Helical minibinder against a Lactobacillales esterase

The target is an esterase from Lactobacillales, and the sequence used here may be a single domain of it. The site is made mostly of loops, with a few helical residues, and presents a mix of acidic, basic and nonpolar side chains.

Target sequence: MNIHLTGDSLMARYEGCTQPMINEKLKELDRELSITNTAHPGDNTADLLARIKIEILTGKKADKIFILIGTNDLAINKQLTIEQFKDNLVESIKLLCTVYKLNEIYFITPPPVDEQKQRYRTNQIVQEYTLVMKKVVKEEHCNVLDLYQEFINYSQLSVNELLHGMLDDGLHFGQVGYLILARTIAAVL

Starting binder, 64 residues: MSERRRKFKEKVRKNQKAYYKLQDLLAAVKEGGGKGIAAVFDFLYKYFDIKNEAEAEEFLEAME

Structure prediction before any mutation:
Amino acid sequence: MNIHLTGDSLMARYEGCTQPMINEKLKELDRELSITNTAHPGDNTADLLARIKIEILTGKKADKIFILIGTNDLAINKQLTIEQFKDNLVESIKLLCTVYKLNEIYFITPPPVDEQKQRYRTNQIVQEYTLVMKKVVKEEHCNVLDLYQEFINYSQLSVNELLHGMLDDGLHFGQVGYLILARTIAAVL
Amino acid sequence: MSERRRKFKEKVRKNQKAYYKLQDLLAAVKEGGGKGIAAVFDFLYKYFDIKNEAEAEEFLEAME
Repeated sequence: MNIHLTGDSLMARYEGCTQPMINEKLKELDRELSITNTAHPGDNTADLLARIKIEILTGKKADKIFILIGTNDLAINKQLTIEQFKDNLVESIKLLCTVYKLNEIYFITPPPVDEQKQRYRTNQIVQEYTLVMKKVVKEEHCNVLDLYQEFINYSQLSVNELLHGMLDDGLHFGQVGYLILARTIAAVL
Repeated sequence: MSERRRKFKEKVRKNQKAYYKLQDLLAAVKEGGGKGIAAVFDFLYKYFDIKNEAEAEEFLEAME
């Protein structure tokens, strides 16, 4: 199976590995998985939309595409409005559908943050944008993976412990967070 | 999107590996209570052409 991963730093980050940690965790679950990862640190939905044709839709079509985005759209210091976020998601889906079937497209919601460490993000704002993404993606007949809820449902650790990573910034999670992300993606392969 | 934010993203896209090494360096400086901060600024200048503290702050926040 061939998958395409894209989005922002949460999908792109190496977290101490020699490649994106999400690639490593997914291959531990399925050794035969072929992964293309085009995620860019710092991307919001406007950045994603601008590169869909030239970076995402060029080359071999994957069997499924997974898009983890929104964490930078909602950040108060660089925020896109809810209307901009919604419009960019709709336009992104429109472009993706020139190559992918709707049921091959998966959007992944932003995870929670540690508000004690984050200057520009609150979980109230994360939830607001998450609800908009889920509504838009459902209305457009694509799939949504609710990573926010997957973090909340992980009963073995507190959410703040799940968010602990090498940067210790309450945003860029570590190995446990990437295991949750990998299991979430793997469940629909 | 500001032209400066776009330029910062371009710098990172051209050398993502250096960007992740920078993040490892930042994490180490934070753990050490700020020791080695000069190495962070030297790295920013060398690999990303970031020339002063104000620009460094803008760069780091834009790429977060």

All structures and outcomes described here come from computation, and none has been measured in an experiment. Each mutant is made from the best design so far, called the reference, and is compared with it.

In the starting design, helix 1 of the binder sets R5, K9 and R13 against the target's acidic D43, D47 and E55. Helix 2 meets target R13, Y14, P41, L167 and D168. Helix 4 and the terminal E64 reach target P41, K78, L171 and the loop from Q118 to R121.

The first mutant has D to N at position 24 and E to D at position 64. Following these swaps, the complex is predicted to be less stable, and the starting design remains the reference. Binder D24, in helix 2, only grazes target R13 and M166, whereas E64 hydrogen-bonds to target Q118, forms a salt bridge with R121 and rests against L171. The mutant cannot be placed reliably on the target. Aspartate keeps the charge but may be too short to reach these partners, though the swap at 24 could also contribute.

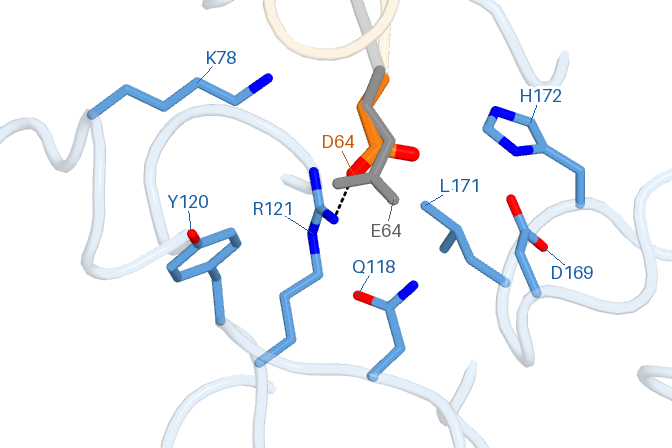
E to D at binder position 64 near target Q118, R121 and L171, with the old side chain in gray, the new one in orange and target residues in blue. Throughout, dashed lines are the polar contacts of just the one model drawn; the description keeps to bonds found in a majority of the models.

Next come M to L at position 1, R to V at position 5 and E to Q at position 64. In the modelled complex, this mutant binds less favorably than the reference and is dropped. Binder M1 hardly meets target A46, but R5 pairs with target D47 and hydrogen-bonds to the backbone of G42. The new contacts are uncertain. Neither valine nor glutamine can form a salt bridge, so lost charge pairing at both ends of the chain is a plausible cause.

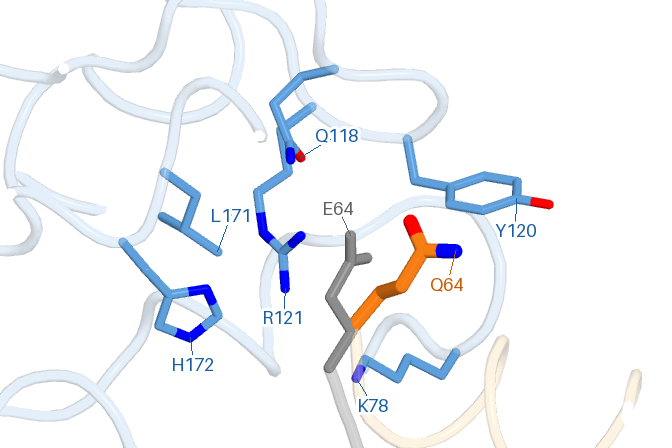
E to Q at binder position 64, with target K78, Q118 and R121.

For M to H at position 1, R to Q at position 5 and E to Y at position 64, the predicted verdict on binding is strongly unfavorable, and the reference stands. No dependable pose emerges. The charges that pair with target D47 and R121 are again removed, and a bulky ring may fit poorly at the terminus, but the three effects cannot be separated.

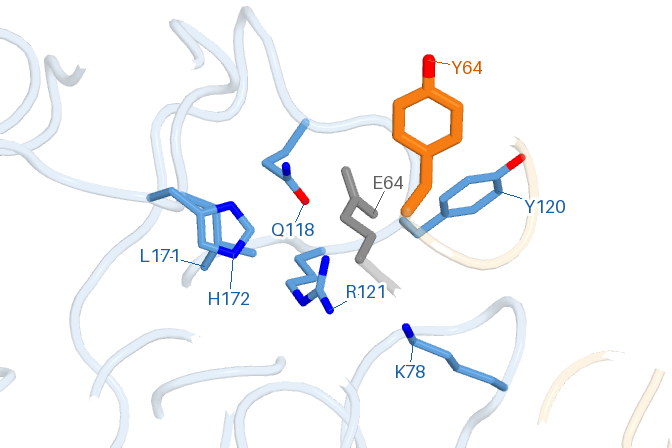
E to Y at binder position 64, with target Q118, Y120, R121 and L171.

Swapping Y to R at position 20 renders the binder more potent in the prediction, and this mutant becomes the reference. The tyrosine, in helix 2, hydrogen-bonds to the backbone of target A12 and lies against R13, Y14 and P41, while the arginine keeps only Y14. Elsewhere, binder E57 gains a salt bridge with target R119, and binder Q23 eases off target L167. The local contacts do not explain the gain, although a flexible side chain may let the binder settle differently.

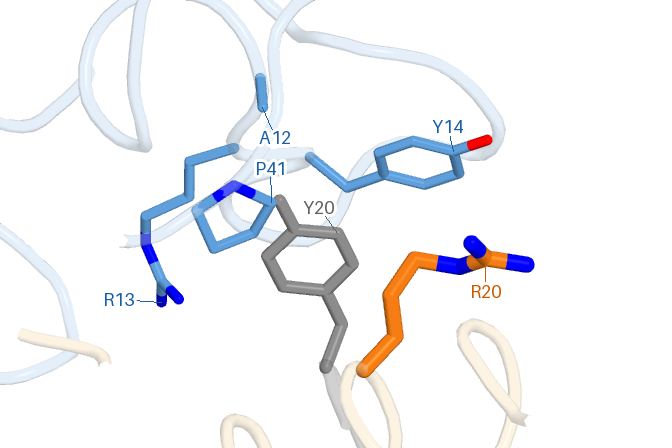
Y to R at binder position 20, with target A12, R13, Y14 and P41.

The mutant with L to H at position 26 and K to L at position 30 is a large computed regression from the reference and is discarded. In helix 2, binder L26 brushes target L167, and K30 hydrogen-bonds to the backbone of target D168. Leucine's side chain cannot make that bond, and histidine brings a polar ring next to a nonpolar target residue. Either might matter, but there is no trustworthy pose to show which.

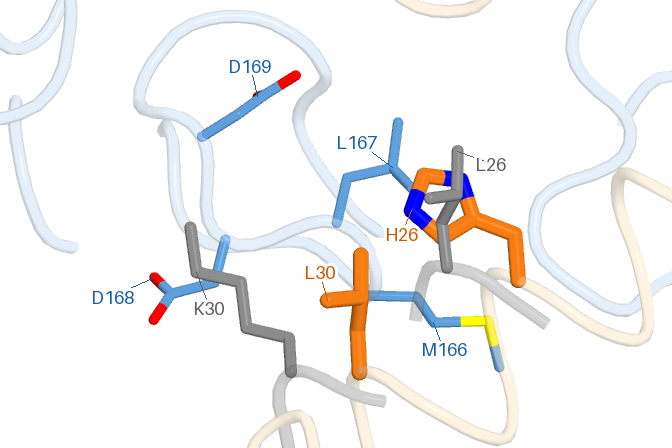
K to L at binder position 30 and L to H at position 26, with target M166, L167 and D168.

The binder is next modified by Q to P at position 16, K to V at position 30 and A to S at position 62, and its predicted affinity falls sharply, so the reference is unchanged. Position 16 has no lasting target contact before or after. V30 trades the bond to target D168 for packing against L167, and the light contacts of position 62 move from target G42 and K78 to P41 and G42. The whole binder shifts, rearranging the contacts of its R5 and K9. Proline may distort helix 2, though it is not tested alone.

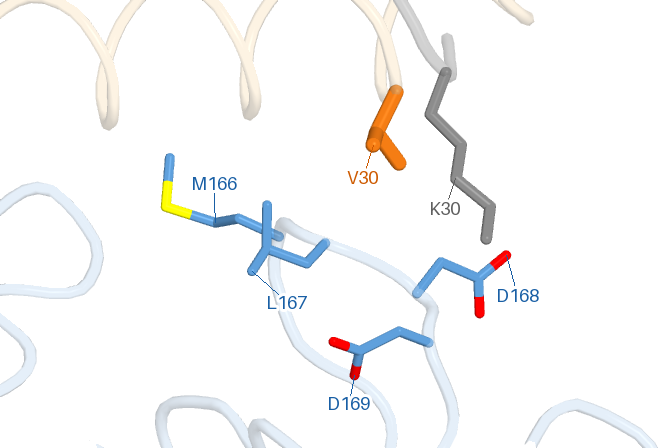
K to V at binder position 30, beside target M166 through D169.

Following Y to N at position 47, the modelled complex is less stable, and the swap is not kept. Neither side chain, in binder helix 3, makes steady contact with the target, yet the salt bridge from binder E57 to target R119 disappears. The tyrosine may support the binder's own fold, and asparagine is also a poor helix former.

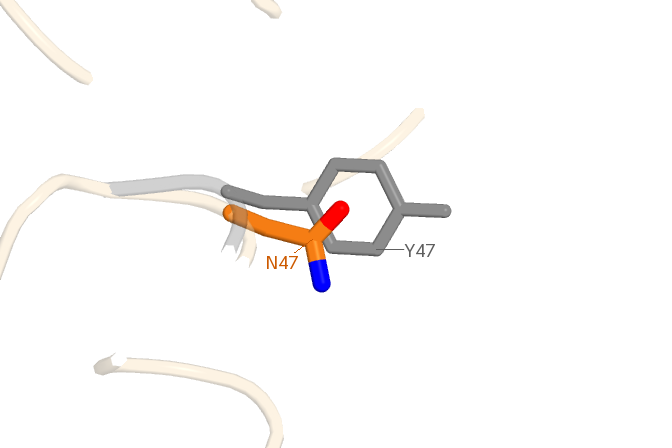
Y to N at binder position 47, with no target residue close enough to be drawn.

In the calculations, the mutant with E to Y at position 57 binds far less favorably than the reference, so the glutamate stays. E57, in helix 4, pairs with target R119, and the tyrosine mutant has no well-defined placement. As this is a single swap, it suggests that the charge pair matters, that the ring is poorly accommodated, or both.

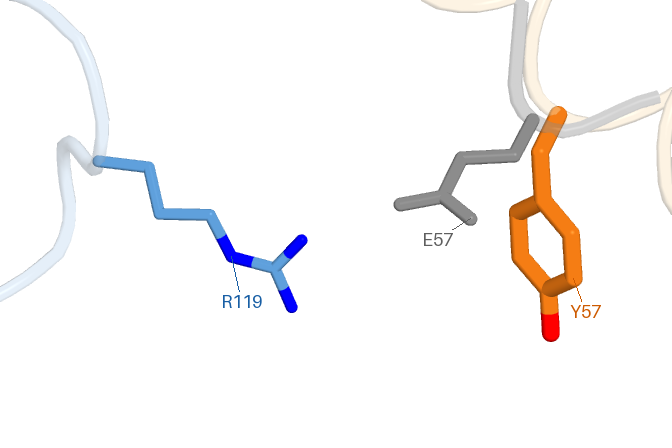
E to Y at binder position 57, with target R119.

Looking at A to Y at position 27 together with E to A at position 61, the computed verdict is unfavorable, and neither is retained. Binder position 27 lies against target M166 with either side chain. In helix 4, A61 keeps the backbone hydrogen bond to target K78 but loses the glutamate's salt bridge to R119 and its hydrogen bond and packing with Y120. These losses are the likelier cause.

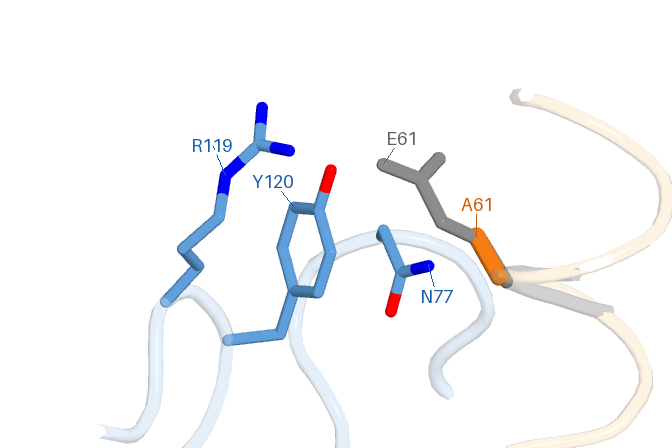
E to A at binder position 61, with target N77, R119 and Y120.

Combining R to K at position 5, K to N at position 9 and E to W at position 64 is predicted to render the binder much less potent, and the mutant is set aside. In the reference, binder K9 pairs with target D43, lies against D47 and hydrogen-bonds to the backbone of P41. The mutant's contacts cannot be assigned with confidence. Position 5 stays positive, but the charges at 9 and 64 are gone, which may loosen separate parts of the interface at once.

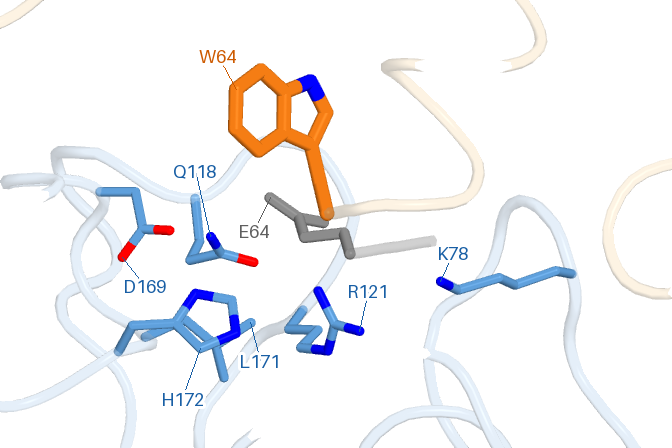
E to W at binder position 64, laid onto the earlier design's pose, with target Q118, R121 and L171.

E to H at position 61 is a predicted regression from the reference and is not adopted. Histidine preserves the backbone bond to target K78 and the packing against Y120, but not the salt bridge to R119 or the hydrogen bond to Y120. Binder E64 also exchanges target Q118 for K78, and binder K30 loses its bond to target D168. Taken with the alanine mutant, this suggests that packing cannot replace the carboxylate at 61.

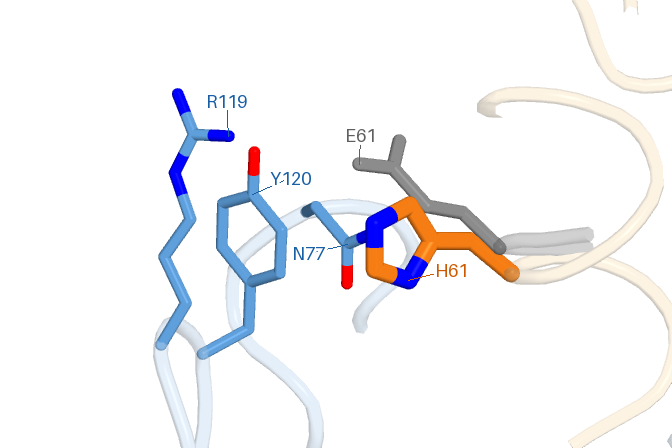
E to H at binder position 61, with target N77, R119 and Y120.

With K to Y at position 9, Y to V at position 19 and A to W at position 62, the binder's expected affinity falls steeply, and all three are dropped. The modelling finds no convincing pose. Tyrosine removes a charge facing target D43, valine may not reach target P41 as Y19 does, and tryptophan may crowd target G42 and K78, which A62 only skims. Any of these could be responsible.

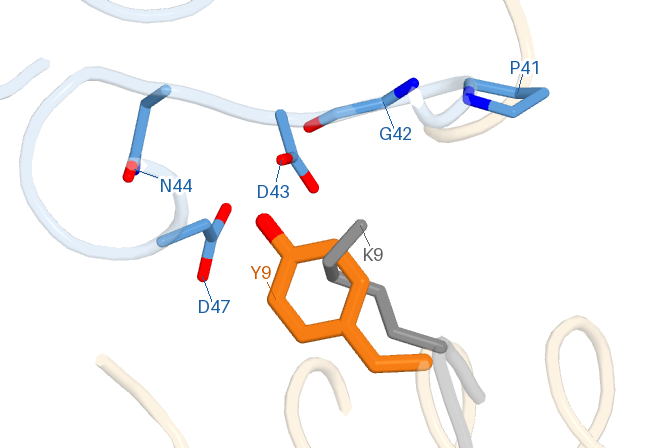
K to Y at binder position 9, laid onto the earlier design's pose, with target P41, D43 and D47.

Following R to L at position 5 and Q to E at position 23, the complex is predicted to be more stable, and both swaps pass into the reference. L5 gives up the arginine's bonds to target G42 and D47 and just brushes K78. Binder Q23 is only loosely in touch with target R13 and L167, whereas E23 forms a salt bridge with that arginine. In helix 1, K9 moves from target P41 and D43 to G42, and binder R13 picks up target D43. The new charge pair at 23 is an appealing explanation, but leucine may also help by stabilizing its helix.

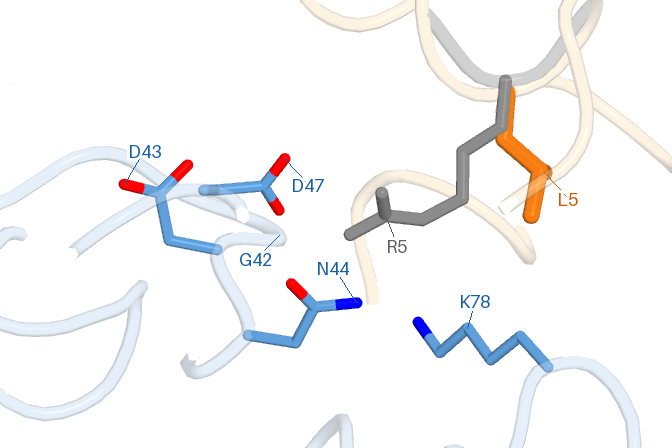
R to L at binder position 5, with target G42, D47 and K78.

In the modelled complex, the mutant with K to V at position 30, G to A at position 32 and K to D at position 51 binds more favorably than the reference and replaces it. Binder K30 by now lies against target L167 and D168 without its hydrogen bond, and valine keeps the nonpolar contact with L167. Positions 32 and 51 make no steady target contact in either form, so contacts alone do not account for the gain. Alanine may firm up helix 2, and the loop aspartate alters the binder's overall charge. V30 also appears in the earlier proline mutant, so its value seems to depend on its context.

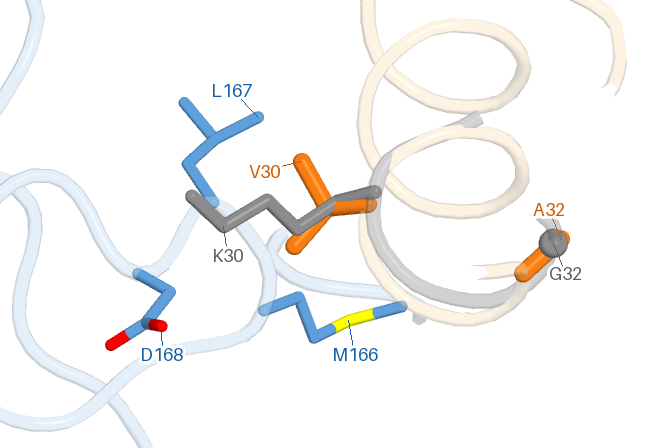
K to V at binder position 30 and G to A at position 32, with target M166, L167 and D168.

For E to K at position 31, the predicted verdict on binding is about neutral, and the reference keeps E31. This helix 2 position has no persistent target contact with either residue, which probably explains why it tolerates a charge reversal.

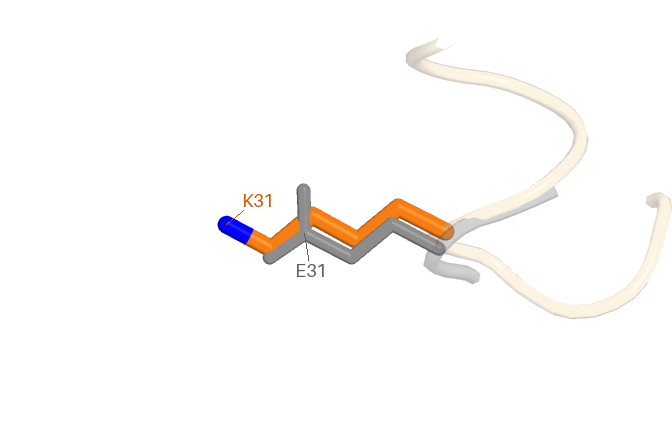
E to K at binder position 31, with no target residue near enough to be drawn.

A to S at position 62, now on its own, leaves the binder far less potent in the prediction and is rejected. The alanine's backbone hydrogen-bonds to target K78, while serine makes only glancing contact with P41, G42 and K78. Binder E61 loses its hold on target Y120, and binder E64 leaves target Q118 for G42, N72 and K78. A small polar addition thus appears to rearrange the end of helix 4, and it may also have contributed to the proline mutant's result.

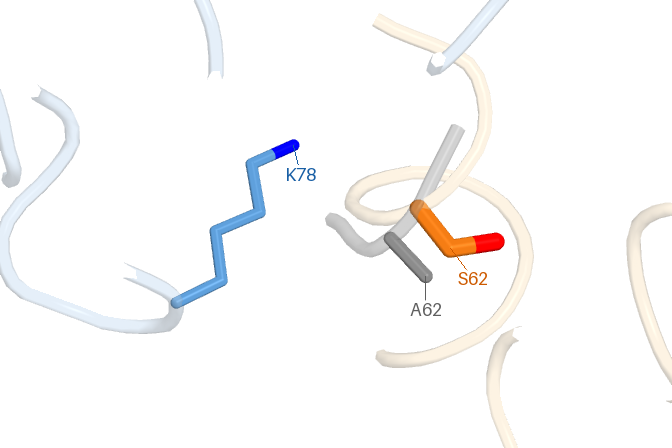
A to S at binder position 62, with target K78.

The best design overall carries L5, R20, E23, V30, A32 and D51. It is predicted to bind far better than the starting design, and its interface is modelled with confidence.

Final binder: MSERLRKFKEKVRKNQKAYRKLEDLLAAVVEAGGKGIAAVFDFLYKYFDIDNEAEAEEFLEAME

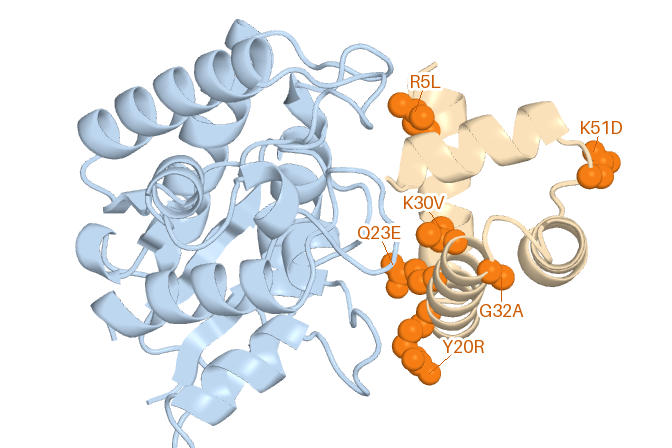
The whole final complex, with the target in pale blue, the binder in pale orange and the side chains that differ from the start as orange spheres.

The predictions favor a binder that matches this site's charges patch by patch. Basic K9 and R13 on the binder face target D47 and E55, while glutamates at 23, 57, 61 and 64 meet the target's R13, R119 and R121. Packing fills in around these pairs, with binder Y19 and M63 on target P41, R20 on target Y14, and the compact nonpolar A27 and V30 on target M166 and L167. Position 5 need not be charged, at least alongside E23, and position 31 accepts either charge. The predictions argue against serine in place of A62, asparagine in place of binder Y47, and loss of the glutamate at 57 or 61. Replacing binder K9 or E64 and putting proline in helix 2 also look best avoided, though that evidence comes only from combined swaps.